# Shaping a minibinder for a Vallitalea acetyltransferase

The starting design is a 64-residue minibinder that sets two strands and their connecting turn against the target's sheet, while its helix and last strand meet neighboring helices and a loop. The target is the 30S ribosomal protein S5 alanine N-acetyltransferase from Vallitalea, possibly just one domain of it.

Target sequence: MHKKPYIESDRLIIRLAEKDDLVEVVDYHLRNKEYLASFEPKHDEKYFKKERWKKVNDISIKHAEEGKAERFFIFKKDDNKRVVGTVNFEYISGEPEYSCCVGYSIDEHEQGKGYMTEALKLSSDYILKEFNIMRIEGGYDPDNGKSGNVMRKVGFVGSNLIKKYIRINGVWKDIMFCYLYNDNWKEE

Starting binder: PRRRRAVGGGVTVDYDAEVSNIYGLAEIAVTYKRDPPLTDEQQEALEDAIMKETDLPVYFIPQQ

Predicted complex (target, then binder):
Amino acid sequence: MHKKPYIESDRLIIRLAEKDDLVEVVDYHLRNKEYLASFEPKHDEKYFKKERWKKVNDISIKHAEEGKAERFFIFKKDDNKRVVGTVNFEYISGEPEYSCCVGYSIDEHEQGKGYMTEALKLSSDYILKEFNIMRIEGGYDPDNGKSGNVMRKVGFVGSNLIKKYIRINGVWKDIMFCYLYNDNWKEE
Amino acid sequence: PRRRRAVGGGVTVDYDAEVSNIYGLAEIAVTYKRDPPLTDEQQEALEDAIMKETDLPVYFIPQQ
């Protein structure tokens, strides 16, 4: 059984959402709907309902207990636990890969404060250690310089451009892949 | 490939369900075409069935 994740800094808490957080989770997605629409597939209106997020959160808690995914929300400590972003680690696996992949989002109006870099660094370090994996794979839009800068600042290395990797809202997107390695990986 | 499911009220819907791993977020993206659209209850039944089968979060792509 993997322990319940809880990561804290001077200004952020990074953890799974609980039932009491769902109103703020829904609000995060609603206030960022238009900002995130160019990076994410279009969703129908039920995507933004609390009932949907309860179901998603139940899956997230189950997957965290099973050690196969950690879908974090990033909360401000001193602002009624306002959600400023997300960091999702998916497909956490041991032998033979010892790897996972990561995706993240940031509140449109919370950019430029170092929150994303801080949260990605803290959560990535937690994941590498807690799951003893060798590598985290991240991807970003090569035309999004801010996302590339966040990855680099955290310590992601490499640049592996895959042209027309994925089709989002009818448009083929190139993705730049990069990797964070675990210098402390231990043979089990 | 296109799937088919009974969703209540004597209604059967044809749908596509694909794994979506955009920027490392693993979900199931679902599309269907129907006029009239599924009721809220029928869409919830479809969502629940897909989530049970795939063990992943689900979202719907609006039909054109």

Every structure and binding effect here is computed, not measured. Changes are always to the binder, and each variant is built on and compared with the baseline, the best design so far.

## The strands, turn and helix

What's the binding verdict on E27P, E47Q, D48M and L56V together?

Prediction: Unfavorable, with much weaker binding. Binder E27 and D48 form salt bridges with target R52 and K55, whereas E47 and L56 only graze the target. The variant cannot be placed reliably. Removing acids opposite a basic surface could explain this, as could proline in a strand, but the effects cannot be separated.

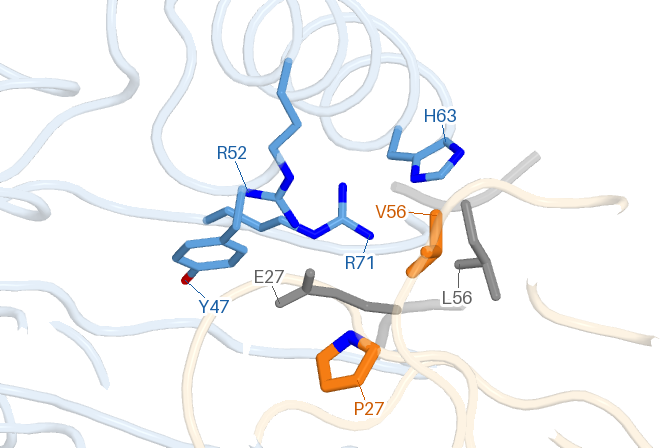
E27P and L56V near target Y47, R52, H63 and R71, with old side chains gray, new ones orange and target residues blue. The close-ups each come from a single predicted structure, whose polar contacts are dashed; the text counts only contacts that most of the models share.

Are N21L, A26P, A45R and D55G worth making together?

Prediction: Probably not; binding is expected to fall sharply, and the docking becomes uncertain. Binder N21 and A45 have little or no target contact. However, A26 makes a backbone hydrogen bond to target E90, and D55 pairs with target K62 and K68 and hydrogen-bonds to H63. Proline lacks a backbone NH and glycine lacks a side chain, so either could be costly.

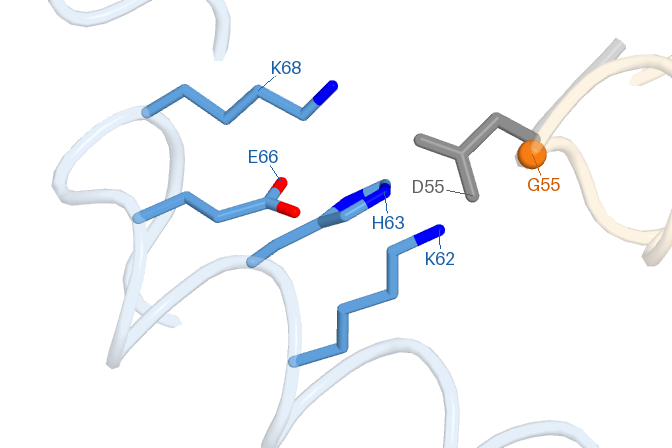
D55G, with the variant laid onto the earlier pose, near target K62, H63, E66 and K68.

What's the likely effect of I22L with G24A?

Prediction: Likely a large loss in binding. Binder I22 rests against target P41, I166 and I168, and G24 skims the target's sheet. No dependable arrangement emerges afterward. The turn may need glycine's flexibility, though leucine's different branching could also matter.

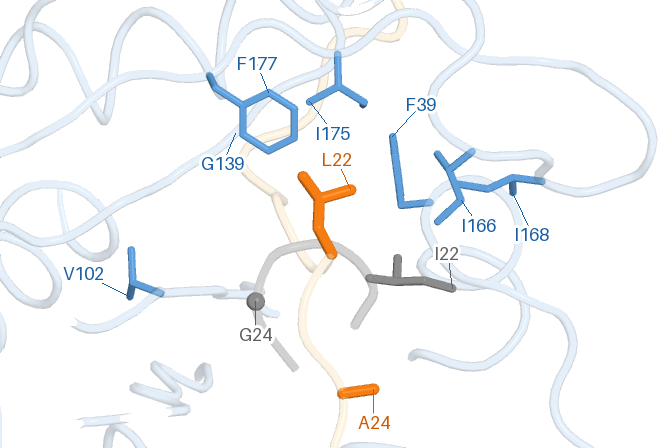
I22L and G24A among target residues including F39, V102, I166 and I168.

What's the binding verdict on N21W with P57W?

Prediction: Unfavorable, with far weaker binding. Binder N21 lightly touches target Y91 and C101, while P57 nestles against target V56 and I59. With both tryptophans, the binder's position is unclear. One or both rings may be too bulky.

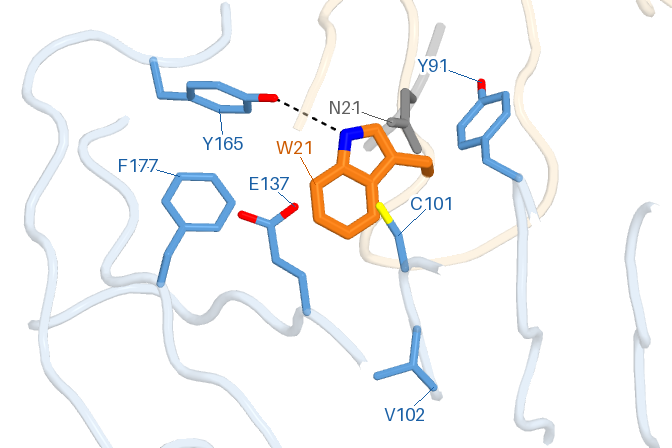
N21W near target residues including Y91, C101 and V102.

Is Y23E worth making?

Prediction: Probably, yes; a gain in binding is expected. In the binder's turn, Y23 lies against target F39, Y140 and I175 and shares a backbone hydrogen bond with G103. Glutamate gives these up and sits near the like-charged target E40, so its own contacts do not explain the gain. Binder N21 now hydrogen-bonds and packs with target Y91, suggesting that the smaller residue lets the turn settle differently. Y23E enters the baseline.

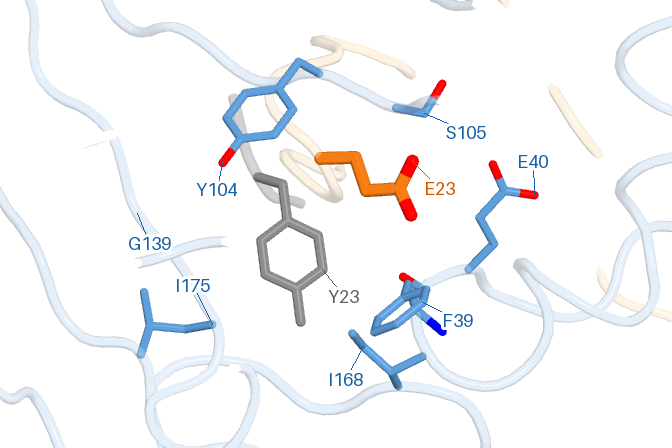
Y23E near target residues including F39, E40, Y104 and I175.

What's the likely effect of E27Y?

Prediction: Likely a steep loss in binding. Binder E27, on the strand after the turn, forms a salt bridge with target R52. Neutral, bulky tyrosine cannot reproduce it, and no trustworthy complex results. As a lone change, this suggests that the charge pair is an anchor.

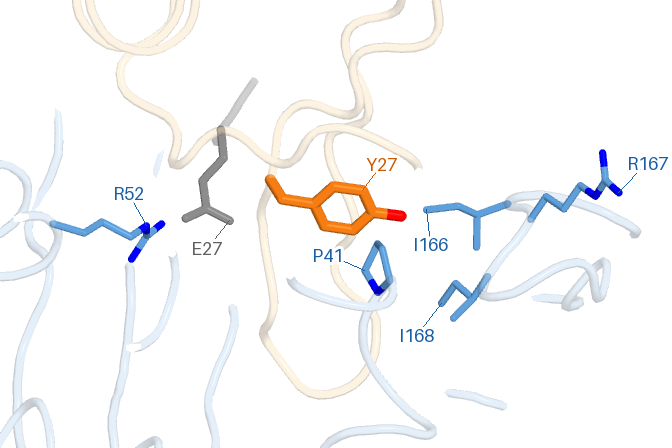
E27Y near target residues including P41 and R52.

## The target's loop and sheet

What's the binding verdict on P62R?

Prediction: Unfavorable, with weaker binding. Binder P62 lies against the target's loop at K42, H43 and D44, but arginine finds no lasting contact. Binder F60 also loses its backbone hydrogen bond and packing with target D44. Proline's rigidity may hold this end of the binder in place.

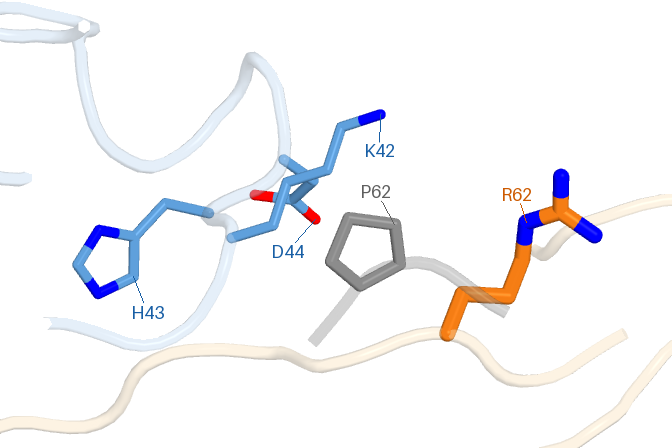
P62R beside target K42, H43 and D44.

Are N21F and G24Q worth making together?

Prediction: Probably not; binding is expected to drop steeply. Phenylalanine cannot make the side-chain hydrogen bonds available to binder N21, which engages target Y91. Glutamine adds bulk where G24 brushes target E90, V102 and G103. The binding mode becomes uncertain, and either change could be responsible.

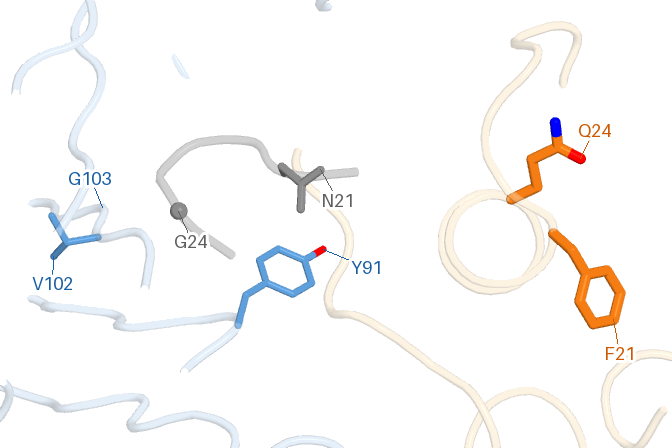
N21F and G24Q, with the variant laid onto the earlier pose, near target Y91, V102 and G103.

What's the likely effect of F60Y?

Prediction: Likely a loss in binding. On the binder's last strand, tyrosine keeps phenylalanine's backbone hydrogen bond and packing with target D44. It also reaches target K46, which gains a salt bridge with binder E47. These contacts do not account for the decline.

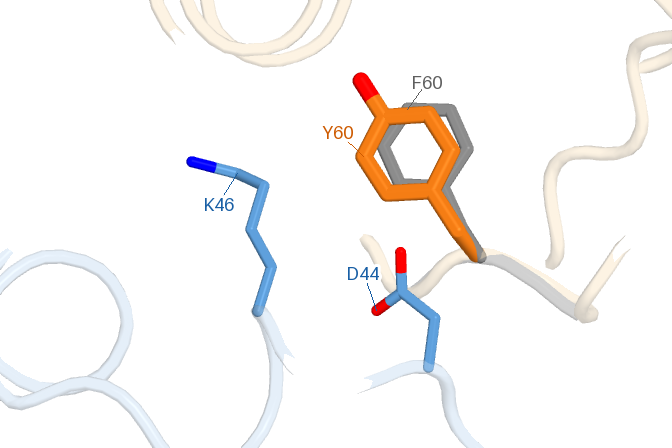
F60Y beside target D44 and K46.

What's the binding verdict on I22T with Y59F?

Prediction: Favorable, with stronger binding. At binder position 22, threonine keeps isoleucine's branched shape and its contact with target P41 and I168, but loses I166. F59 sits against target P41, H43 and Y47 just as tyrosine does, so the hydroxyl seems dispensable. The contacts give no clear reason for the gain, and neither change can be credited alone. Both join the baseline.

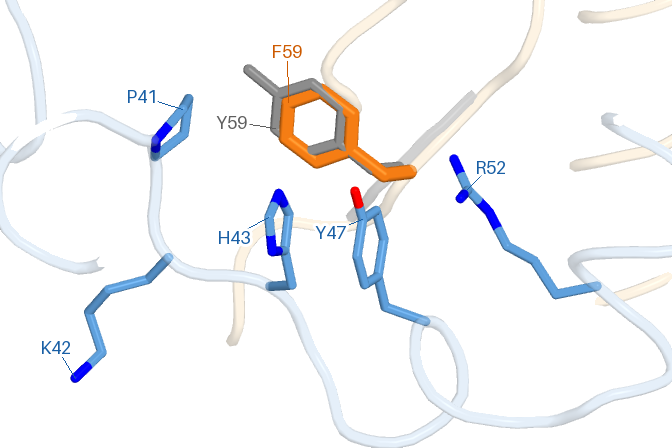
Y59F near target P41, K42, H43, Y47 and R52.

Is L25P worth making?

Prediction: Probably not; a large fall in binding is expected. Binder L25 leans on target N88 from the strand after the turn. With proline, the model finds no convincing placement. Its constrained backbone may distort the strand beside binder A26, which hydrogen-bonds to target E90.

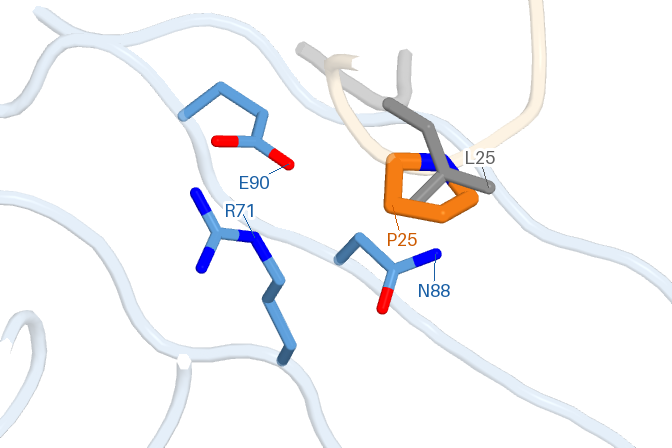
L25P near target R71, N88 and E90.

What's the likely effect of V58P?

Prediction: Likely a large loss in binding. The backbone hydrogen bond from binder position 58 to target R52 survives, but contacts elsewhere do not. Binder Q43 loses its hydrogen bond to target D44, E47 its salt bridge to target K55, and P57 its packing against target I59. Proline may bend the last strand and shift the helix with it.

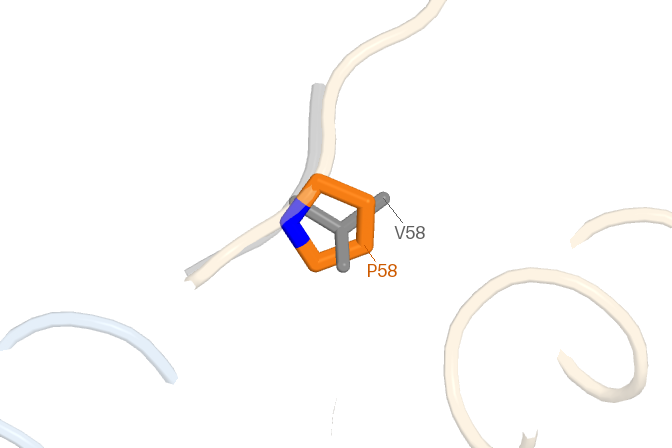
V58P, with no target residue close enough to be drawn.

What's the binding verdict on F60R?

Prediction: Unfavorable, with much weaker binding. Arginine retains the backbone hydrogen bond and packing with target D44 but forms no salt bridge with it. Binder I61 gains contact with target P41, yet P57 leaves target I59, and E47 trades its salt bridge with target K55 for a position near the acidic D44. Since tyrosine also fares worse, a purely nonpolar ring may best support this region.

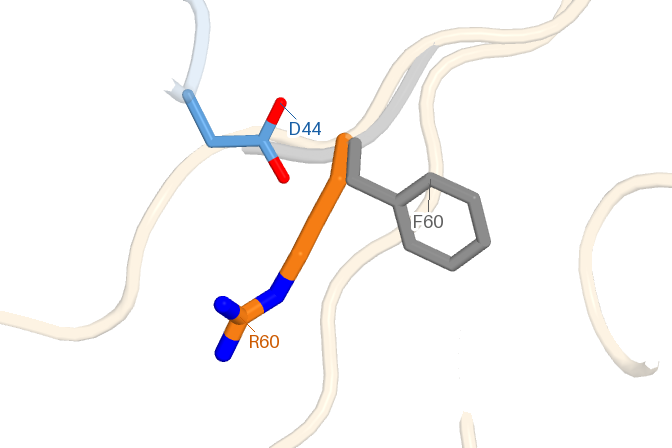
F60R beside target D44.

## Around the turn and its flanking surfaces

Are L25F and F59N worth making together?

Prediction: Probably not; binding is expected to fall a long way. Binder F25 adds target V56 and R71 to leucine's contact with N88. Meanwhile, N59 only grazes target P41, H43 and Y47, which the ring covers in the baseline. Binder N21 also lets go of target Y91, and F60 stops packing against target D44. Losing the ring at 59 is a plausible cause, though it is not tested alone.

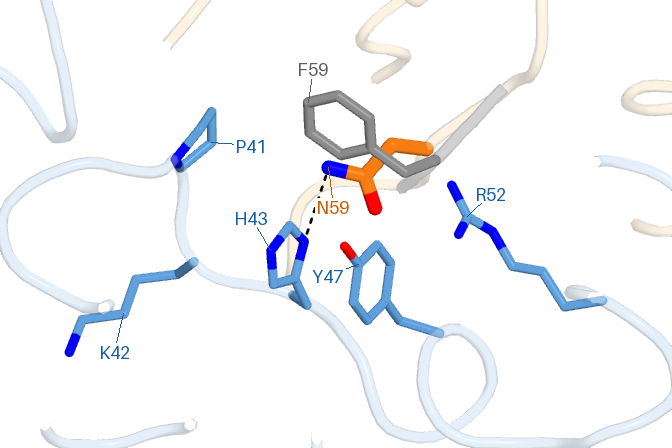
F59N near target P41, K42, H43, Y47 and R52.

What's the likely effect of E23N?

Prediction: Likely no real change in binding. In this baseline, binder E23 touches target F39. Asparagine instead hydrogen-bonds to target E40 and makes a backbone hydrogen bond to N88, while binder L25 reaches target R71. Negative charge therefore seems unnecessary here, and the earlier gain may come from replacing tyrosine with something smaller and polar. The baseline keeps E23.

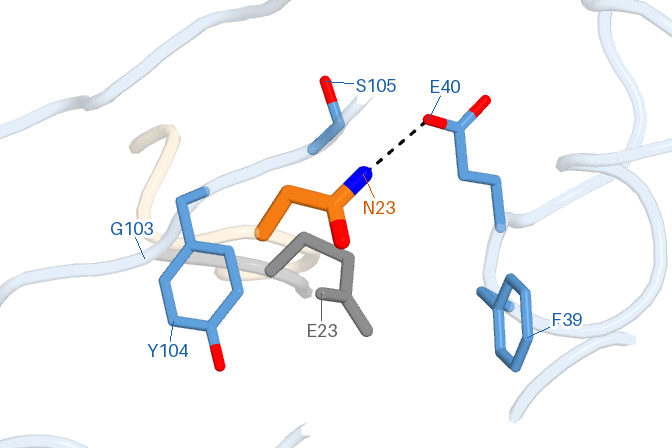
E23N near target F39, E40, G103, Y104 and S105.

What's the binding verdict on A6E, N21I, L25F and M51Y together?

Prediction: Favorable, with stronger binding. Binder position 6 has no steady target contact either way. I21 gives up the hydrogen bond to target Y91 but packs against both E90 and Y91. F25 moves from target N88 onto W53, V56 and R71, a largely hydrophobic patch that suits a ring. On the binder's helix, Y51 keeps methionine's contact with target I59 but not K55.

Binder E23 gains backbone hydrogen bonds with target N88 and Y104 and packs against Y104. Binder A26 loses contact with target Y91, and V58 loses its bond to target R52. Better packing around the turn may outweigh these losses, although no single change is isolated. All four are carried forward.

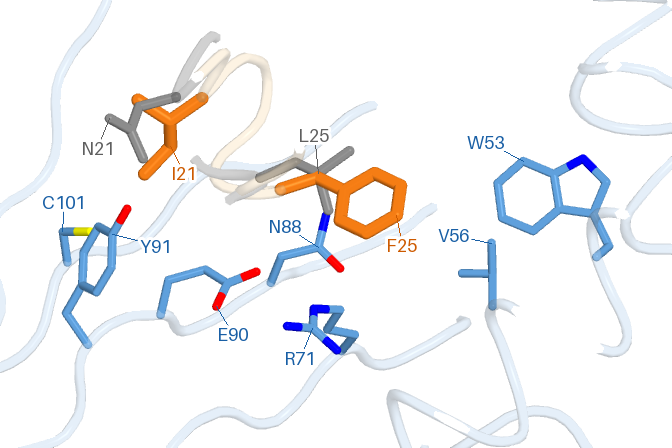
L25F and N21I near target residues including W53, V56, R71, E90 and Y91.

## The whole interface

The best design carries A6E, N21I, I22T, Y23E, L25F, M51Y and Y59F. It is predicted to bind far better than the start, and its interface is modelled with confidence.

Final binder: PRRRREVGGGVTVDYDAEVSITEGFAEIAVTYKRDPPLTDEQQEALEDAIYKETDLPVFFIPQQ

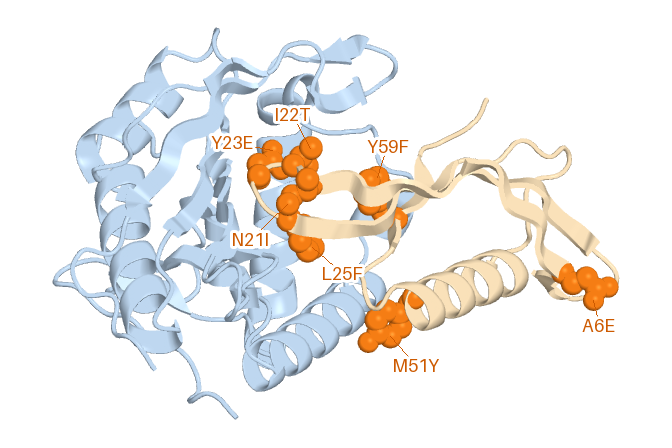
The final complex, with the target pale blue, the binder pale orange and side chains that differ from the start as orange spheres.

The predictions favor acids facing the target's basic residues. Binder E27 pairs with target R52, the only such pairing tested alone. Binder D40 also meets target K46, E44 and E47 meet target K55, and D55 meets target K62 and K68.

Around the turn, they favor glutamate or asparagine over tyrosine at binder position 23. Branched I21 and T22, and F25 against target W53, V56 and R71, are supported only in combination with other changes. G24 and A26 are safest retained, although their replacements are never tested alone.

Along the target's loop from P41 to D44, the models prefer an aromatic ring at binder position 59, phenylalanine at 60 and proline at 62. Binder Y51 and P57 cover target I59. The predictions argue against proline within the contacting strands, tyrosine at 27 or 60, and arginine at 60 or 62, and they suggest caution with large rings at 21 or 57.